Biochemist: The target is a DUF2750 domain-containing protein: MSQSGSQAAAFFRDVRQGSVVWLVRDDNGSPTHLSADGTRSLPFWSTSPRAQRAAKIWGDGLRVESMPLDTWLDRVLPDAARDGLMIGINWSGARLVGWSFTPNEVLNRLSAAHTMP

The starting design is an 81-residue minibinder: DDPFAGFETAEDAIEELEFNLHDFLGLATGAQRRRMRRLARRYKRRLRRASREAKRRGISLAPAAARILRRFHRGLQRILA

Predicted structure:
């Protein structure tokens, strides 16, 4: 499993346990990443320490915020889909690299993971 | 392009190591977790040693830390396999 694959698996596991999604932003919104193929990703993290690291790397003025998972699913994912944005998950490393998923892929993985024991 | 590039302090490299460890511990059984934690202790020592050497030479830690973190990641993959 690649480093990006392991951090993606951790995202889905952690958000189910904590019911919270973490992000970084300033008054102008959250940073995005434009990949070489032209897709733009909006990143999120499953834990506060990961988001704090991202805020530190990207620089001054960014603050760590969280939202309930239900709010993220009901508002953020549909809005991202409408705007053609991908969802970056648990990007890490000094250059904050990782996988991006479509909002529908994220929803599907979280819905499948909600299977009752 | 290298997810392990750019760590200039041992503290930052160790924090990245801990995130990678956390990710893999969630996929592992009890015996695998014990092996992964032992590997992590060994690699934290390697990062600290590399940091002291970089400071003595007045050079960037980043290349050595990238190699150490990549080897640690590969070690986690081998334990999980």
């Amino acid at each position: 499993m690649s480093q990006s694959g392991s951090q993606a698996a951790a995202f889905f596991r952690d958000v189910r346990q904590g019911s919270v999604v973490w992000l970084v932003r300033d008054d102008n919104g959250s940073p995005t990443h434009l990949s070489a193929d032209g897709t733009r990703s909006l990143p999120f993290w499953s834990t506060s320490p990961r988001a704090q690291r991202a805020a530190k790397i990207w620089g001054d003025g960014l603050r760590v915020e969280s939202m309930p998972l239900d709010t993220w699913l009901d508002r953020v994912l549909p809005d991202a889909a409408r705007d053609g944005l991908m969802i970056g998950i648990n990007w890490s490393g000094a250059r904050l690299v990782g996988w991006s998923f479509t909002p529908n892929e994220v929803l599907n993985r979280l819905s499948a993971a909600h299977t009752m024991p | 392009d290298d997810p392990f590039a750019g760590f200039e302090t041992a503290e930052d490299a160790i924090e990245e190591l801990e995130f990678n460890l956390h990710d893999f511990l969630g996929l592992a059984t009890g015996a695998q977790r014990r092996r992964m934690r032992r590997l992590a202790r060994r690699y934290k020592r390697r990062l600290r040693r590399a940091s002291r050497e970089a400071k003595r030479r007045g050079i960037s830690l980043a290349p050595a830390a990238a190699r150490i973190l990549r080897r640690f990641h590969r070690g986690l993959q081998r334990i999980l396999a």

What does the site look like?

Structural biologist: The target's helices supply Gln3, Ser6, Gln7, Ala10, Arg13 and Asp14, plus a basic stretch with Pro49, Arg50, Arg53 and Lys56. Its loops add Met1, Ser2, Ser92 through Arg95, and Val97. All structures and binding changes here are computed, not measured.

Biochemist: What does Gly6Glu/Asn20Gln/Phe24Val do to the binder?

Structural biologist: This mutant ranks worse than the start, which we keep. Position 6 is in the opening loop, and the others are in helix 1. Neither design can be placed reliably on the target, so contacts cannot explain the difference.

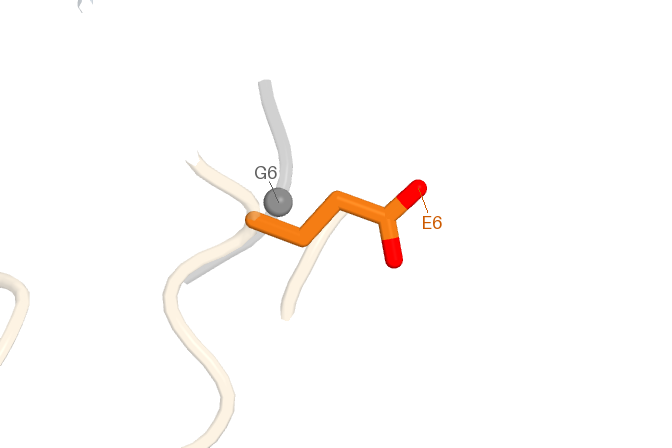
Gly6Glu, with the old binder overlaid on the new pose and no target residue near enough to draw; close-ups show old side chains gray, new ones orange and target residues blue. Dashes in these pictures mark polar contacts in a single prediction; the text counts only contacts that most of the models share.

Biochemist: What about His73Phe, in helix 3?

Structural biologist: Predicted binding is improved, making this the best design so far. The binder now has a credible placement, with Phe73 against the target's Ser2 and Gln3. Phenylalanine lacks histidine's polar nitrogens, so its ring may be easier to bury there.

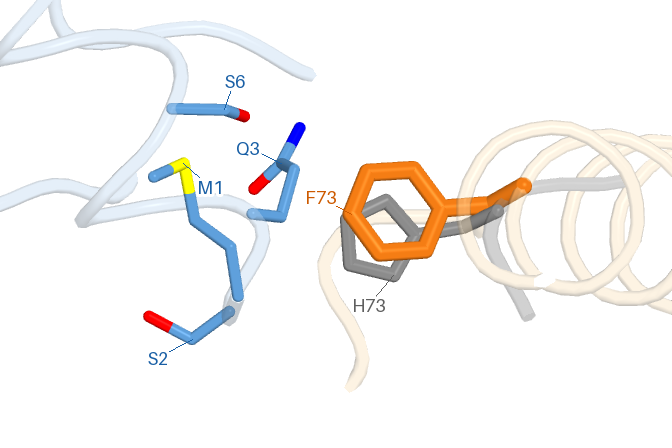
His73Phe beside target Met1, Ser2, Gln3 and Ser6.

Biochemist: And adding Asp2Asn/Phe4Thr/His22Met?

Structural biologist: The modelled interaction gets much weaker, and the placement becomes uncertain. In the binder's loop, Asp2 has no stable contact, while Phe4 rests on target Gln3. His22, in helix 1, packs against and hydrogen-bonds to target Asp14. Methionine cannot donate that bond and threonine offers less surface than phenylalanine, so either loss could matter.

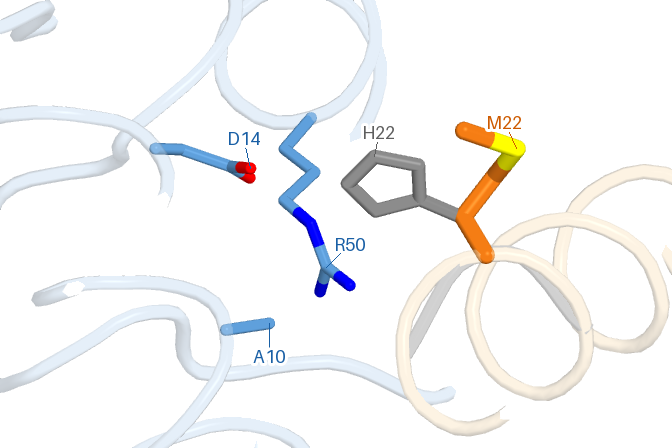
His22Met, overlaid on the earlier pose, with target Ala10, Asp14 and Arg50.

Biochemist: How does Phe7Ile fare alone?

Structural biologist: It is predicted to impair binding severely, leaving no dependable pose. The binder's loop lays Phe7 against target Gly93 and Ala94. Such small residues leave the backbone accessible, and a flat ring probably covers it better than branched isoleucine.

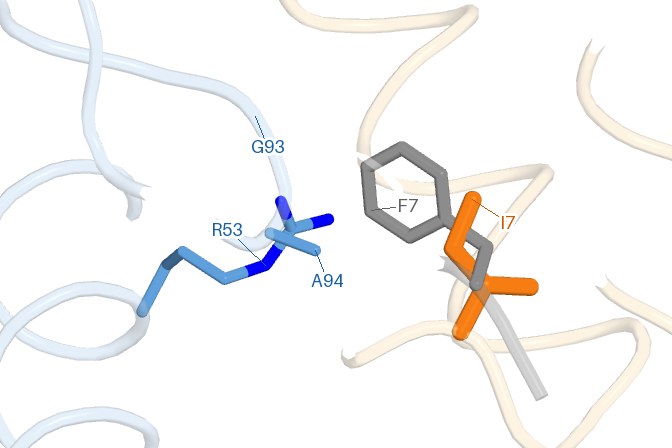
Phe7Ile on the earlier pose, near target Arg53, Gly93 and Ala94.

Biochemist: What happens with Thr29Ser/Ser51Ala/Ala65Leu?

Structural biologist: It ranks better, and all three edits carry forward. They sit in a loop, helix 2 and helix 3, respectively, and none touches the target consistently before or after. Contacts do not explain the gain; an effect on the binder's own fold is one possibility.

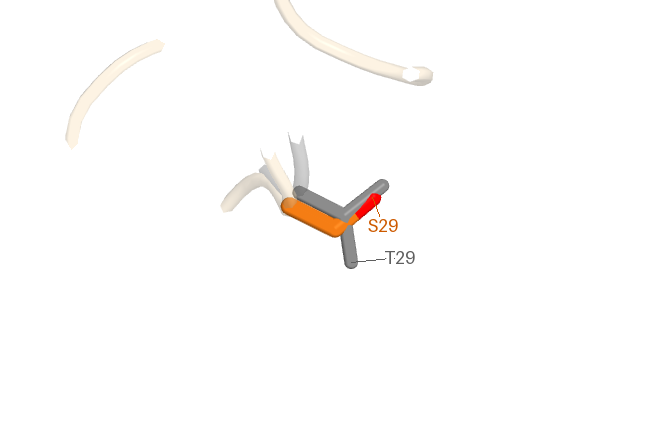
Thr29Ser, with no target residue close enough to show.

Biochemist: From there, Pro3Ala/Asp12Glu/Asp23Thr?

Structural biologist: Predicted binding is greatly reduced, with no clear placement. In the best design so far, Pro3 meets target Gln3. In helix 1, Asp12 forms a salt bridge with target Lys56, and its backbone hydrogen-bonds to Arg53. Binder Asp23 nestles against target Ser6, Gln7 and Ala10, pairs with Arg50, and bonds through its backbone to Arg13. Threonine removes that charge, while glutamate lengthens the reach at 12; either might upset the fit.

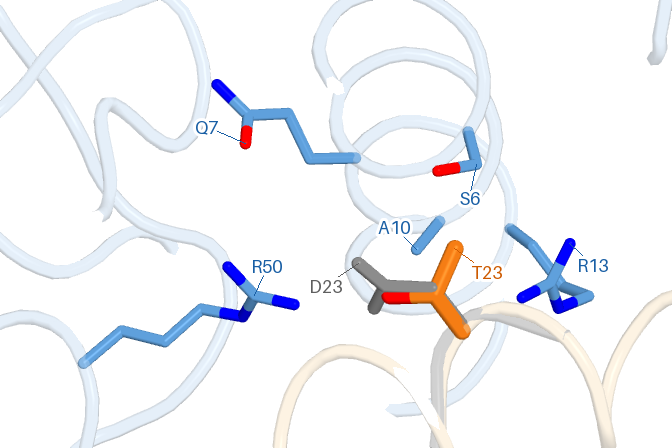
Asp23Thr on the earlier pose, among target Ser6, Gln7, Ala10, Arg13 and Arg50.

Biochemist: And Pro3His/Asp23Ser/Phe24Ser?

Structural biologist: This mutant ranks far worse and cannot be positioned with confidence. Serine cannot replace Asp23's salt bridge to target Arg50. The edits also remove the Pro3 and Phe24 rings, which lie against target Gln3 and Ser6, respectively, so the cause may be shared.

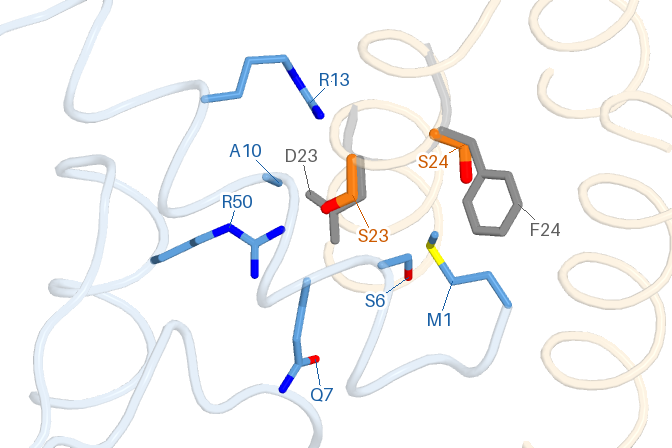
Asp23Ser/Phe24Ser on the earlier pose, with target residues including Ser6, Arg13 and Arg50.

Biochemist: What comes of Ala5Ser/Phe19Leu/His22Tyr?

Structural biologist: The modelled interaction gets far weaker. In helix 1, Phe19 spans target Pro49, Arg50 and Arg53, with a backbone hydrogen bond to Arg50; leucine keeps only the Arg50 packing. Binder Asp23 also loses its contacts with target Gln7 and Arg13. Yet Ser5 hydrogen-bonds to target Arg95, which alanine only grazes, Tyr22 keeps the bond to target Asp14 and packs there, and Glu15 gains a salt bridge to target Lys56. Those additions apparently cannot offset the losses.

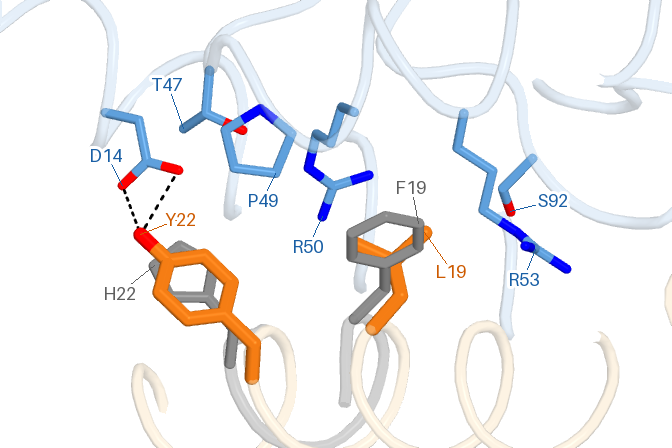
Phe19Leu/His22Tyr with target residues including Asp14, Pro49, Arg50 and Arg53.

Biochemist: How about Phe19Leu/Ala51Ser/Leu65Ala?

Structural biologist: It is predicted to diminish binding sharply. Leu19 again reaches only target Arg50, and binder Glu16 loses its hydrogen bond to target Gln3. The other edits restore starting residues that make no lasting target contact. Neither mutant isolates Phe19Leu, but together they suggest that a broad ring suits the proline and arginine surfaces.

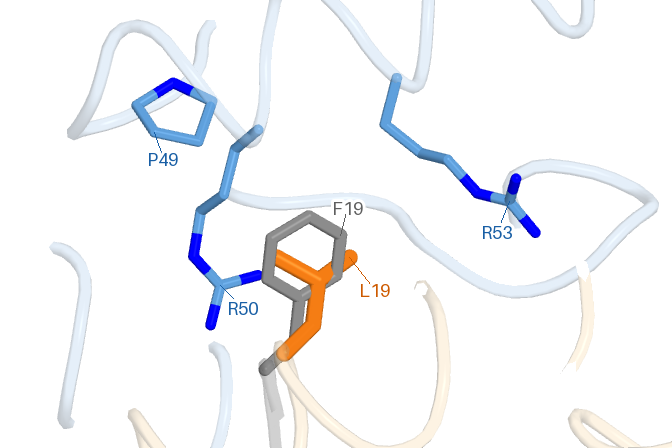
Phe19Leu beside target Pro49, Arg50 and Arg53.

Biochemist: What does Asp12Gln/Glu16Leu/Asp23Tyr do?

Structural biologist: It ranks far worse, with no trustworthy pose. Binder Glu16 normally pairs with target Arg53 and hydrogen-bonds to Gln3 and the Gly93 backbone. With Asp12 and Asp23 also replaced, helix 1 loses acidic partners for target Lys56, Arg53 and Arg50 at once, which probably spoils the charge match.

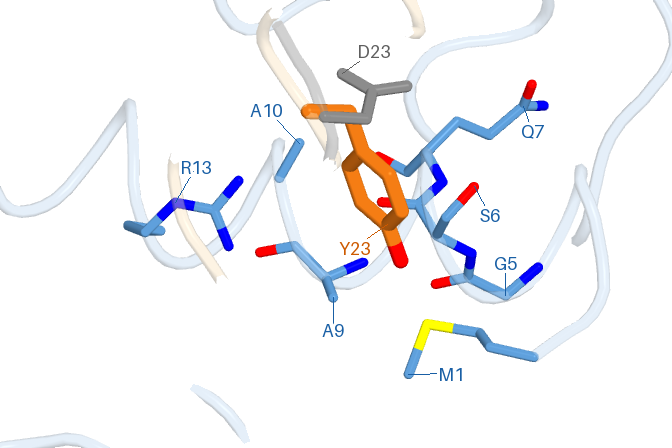
Asp23Tyr on the earlier pose, with target residues including Ser6, Gln7, Ala10 and Arg13.

Biochemist: And Phe4His by itself?

Structural biologist: Predicted binding is strongly reduced, and the pose is no longer reliable. Phe4 only brushes target Gln3 in the best design so far, so contact alone hardly explains this. Perhaps its nonpolar ring helps organize the binder's loop.

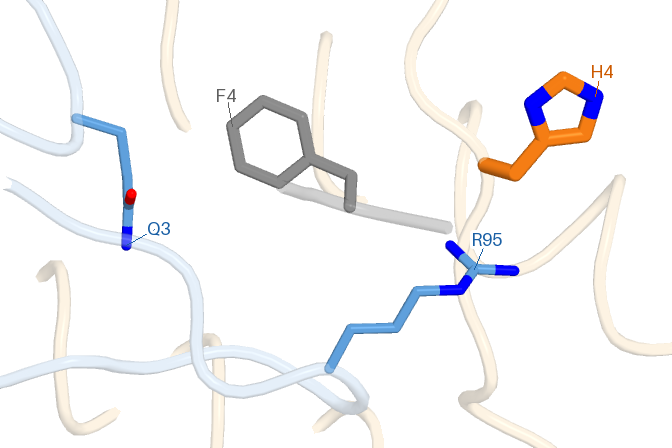
Phe4His on the earlier pose, near target Gln3 and Arg95.

Biochemist: What about Asn20Phe?

Structural biologist: The modelled interaction gets much weaker, without a settled placement. Asn20 makes only glancing contact with target Gln3, but light contact need not mean spare room. A bulky ring may crowd this spot or leave polar groups unpartnered.

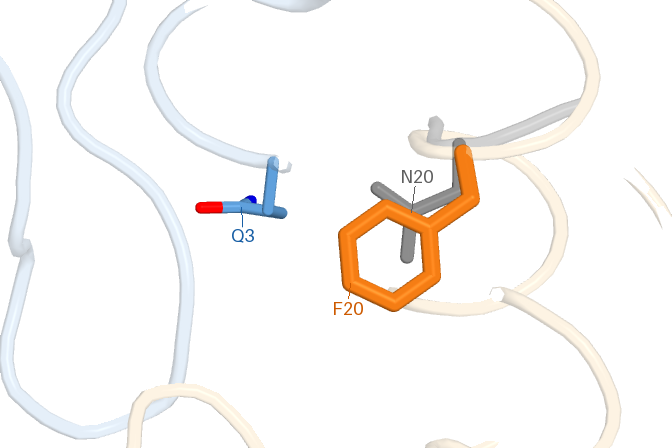
Asn20Phe on the earlier pose, beside target Gln3.

Biochemist: How does Glu15Thr/Phe24Ile/Gln77Met fare?

Structural biologist: It is predicted to boost binding and becomes the best design so far. In helix 1, Thr15 keeps glutamate's packing against target Arg53 without the salt bridge, and Ile24 touches target Ser6 more lightly than phenylalanine. In helix 3, Met77 merely skims target Met1, whose backbone Gln77 hydrogen-bonds to. Binder Glu16 also loses its bond to target Gln3. These thinner contacts do not explain the gain, and no single edit can take credit.

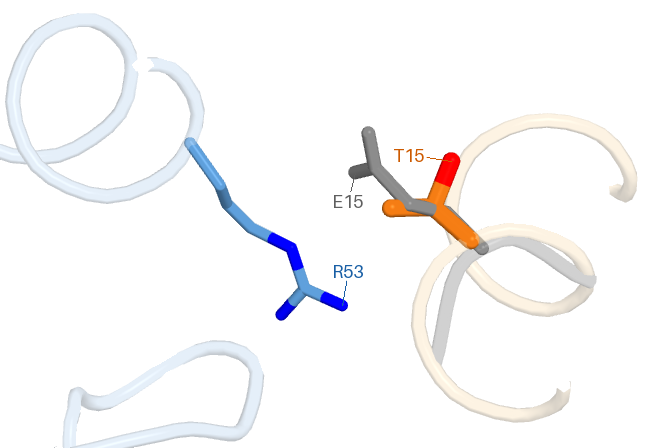
Glu15Thr beside target Arg53.

Biochemist: Then Thr15Ile?

Structural biologist: Predicted binding is essentially unchanged, so Thr15 stays. Both branched side chains lean on target Arg53. Binder Asp12 and Glu16 lose their salt bridges, while Asp12 gains packing against target Arg53, and Asp1 and Pro3 against target Val97. These shifts may roughly cancel.

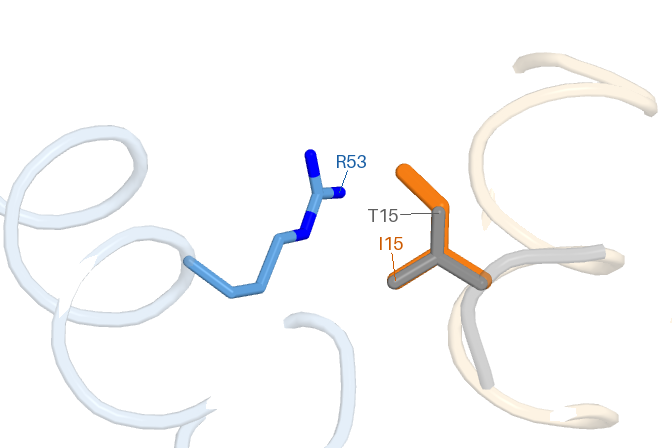
Thr15Ile beside target Arg53.

Biochemist: What happens with Glu16Gln/Phe19Val/Phe73Glu?

Structural biologist: That mutant ranks far worse and has no convincing pose. Glutamine removes the charge that pairs Glu16 with target Arg53, and valine shrinks the cover over target Pro49, Arg50 and Arg53. Glutamate puts a charge where Phe73 meets target Ser2 and Gln3. Any of these could contribute.

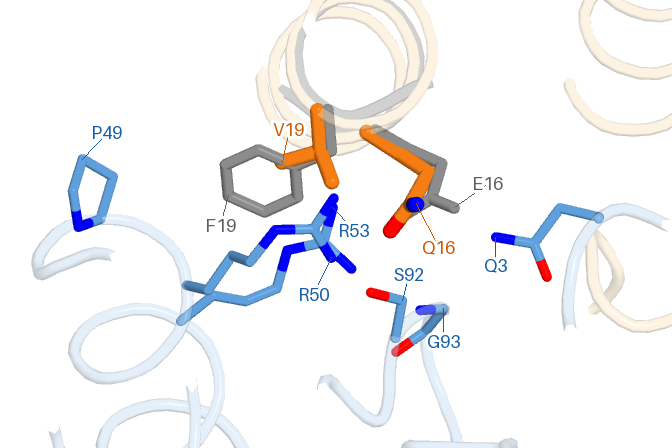
Glu16Gln/Phe19Val on the earlier pose, with target residues including Pro49, Arg50, Arg53 and Gly93.

Biochemist: And Asn20Leu?

Structural biologist: Predicted binding is reduced. In the best design so far, Asn20 hydrogen-bonds to target Gln3, whereas similarly sized leucine only rests against it. Taken with Asn20Phe, this suggests that a small polar side chain fits best.

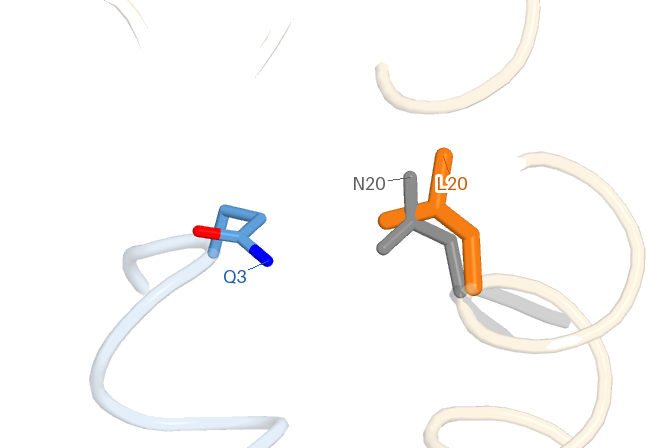
Asn20Leu beside target Gln3.

Biochemist: What about Ala5Trp/Phe7Ile/Asp23Met?

Structural biologist: The modelled interaction gets far weaker, and the placement is unresolved. Tryptophan adds bulk where Ala5 just reaches target Ala94 and Arg95, and methionine cannot keep Asp23's salt bridge. Phe7 here covers target Arg53, Gly93 and Ala94. Since Phe7Ile alone ranks far worse in an earlier design, it might be enough to account for this.

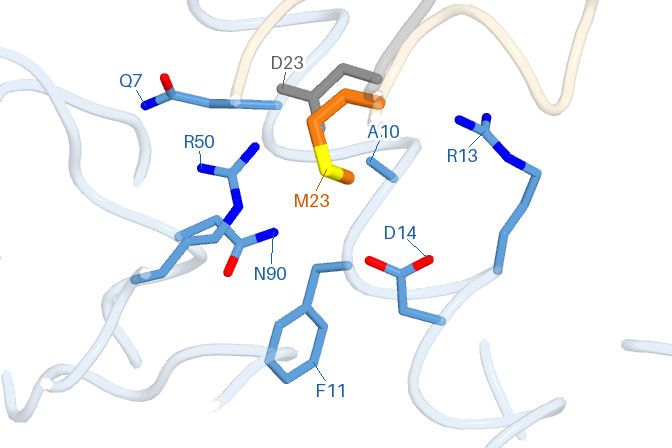
Asp23Met on the earlier pose, with target residues including Gln7, Ala10, Arg13 and Arg50.

Biochemist: And Phe4Ser/Asp23Asn/Leu27Trp?

Structural biologist: It is predicted to impair binding greatly, with no reliable placement. Serine removes Phe4's ring from target Gln3. Asparagine keeps Asp23's shape but lacks its charge, and tryptophan may be too large where Leu27, in helix 1, fits against target Met1 and Arg13. Their effects cannot be separated.

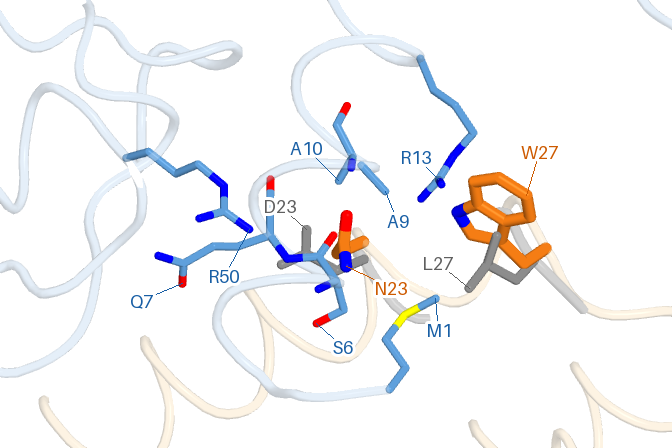
Asp23Asn/Leu27Trp on the earlier pose, with target residues including Met1, Ala10, Arg13 and Arg50.

Biochemist: Which design is best overall?

Structural biologist: The one carrying Glu15Thr/Phe24Ile/Thr29Ser/Ser51Ala/Ala65Leu/His73Phe/Gln77Met. It ranks far better than the start, and its interface is predicted with confidence.

Its sequence is: DDPFAGFETAEDAITELEFNLHDILGLASGAQRRRMRRLARRYKRRLRRAAREAKRRGISLAPALARILRRFFRGLMRILA

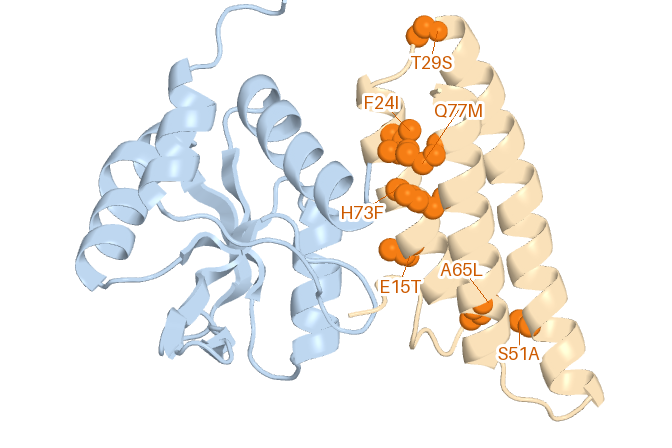
The whole final complex, with the target pale blue, the binder pale orange and side chains that differ from the start as orange spheres.

Biochemist: So what does this target want from a binder?

Structural biologist: The predictions favor a helix that presents acids to the target's basic stretch: binder Asp12 to Lys56, Glu16 to Arg53 and Asp23 to Arg50. Among them, Phe19 lays a broad ring across target Pro49, Arg50 and Arg53. Further along, His22 hydrogen-bonds to target Asp14, and Leu27 gives nonpolar contact with target Met1 and Arg13. These preferences come from combined edits, so each is tentative.

Single edits give firmer support to phenylalanine at binder positions 4, 7 and 73, against the target's N-terminal end and Gly93 loop, and to a small hydrogen-bonding side chain at 20. Position 15 accepts threonine or isoleucine. The predictions argue against stripping the acids at 12, 16 and 23, making the rings at 4, 7, 19 and 73 smaller or more polar, or putting a hydrophobic side chain in place of Asn20.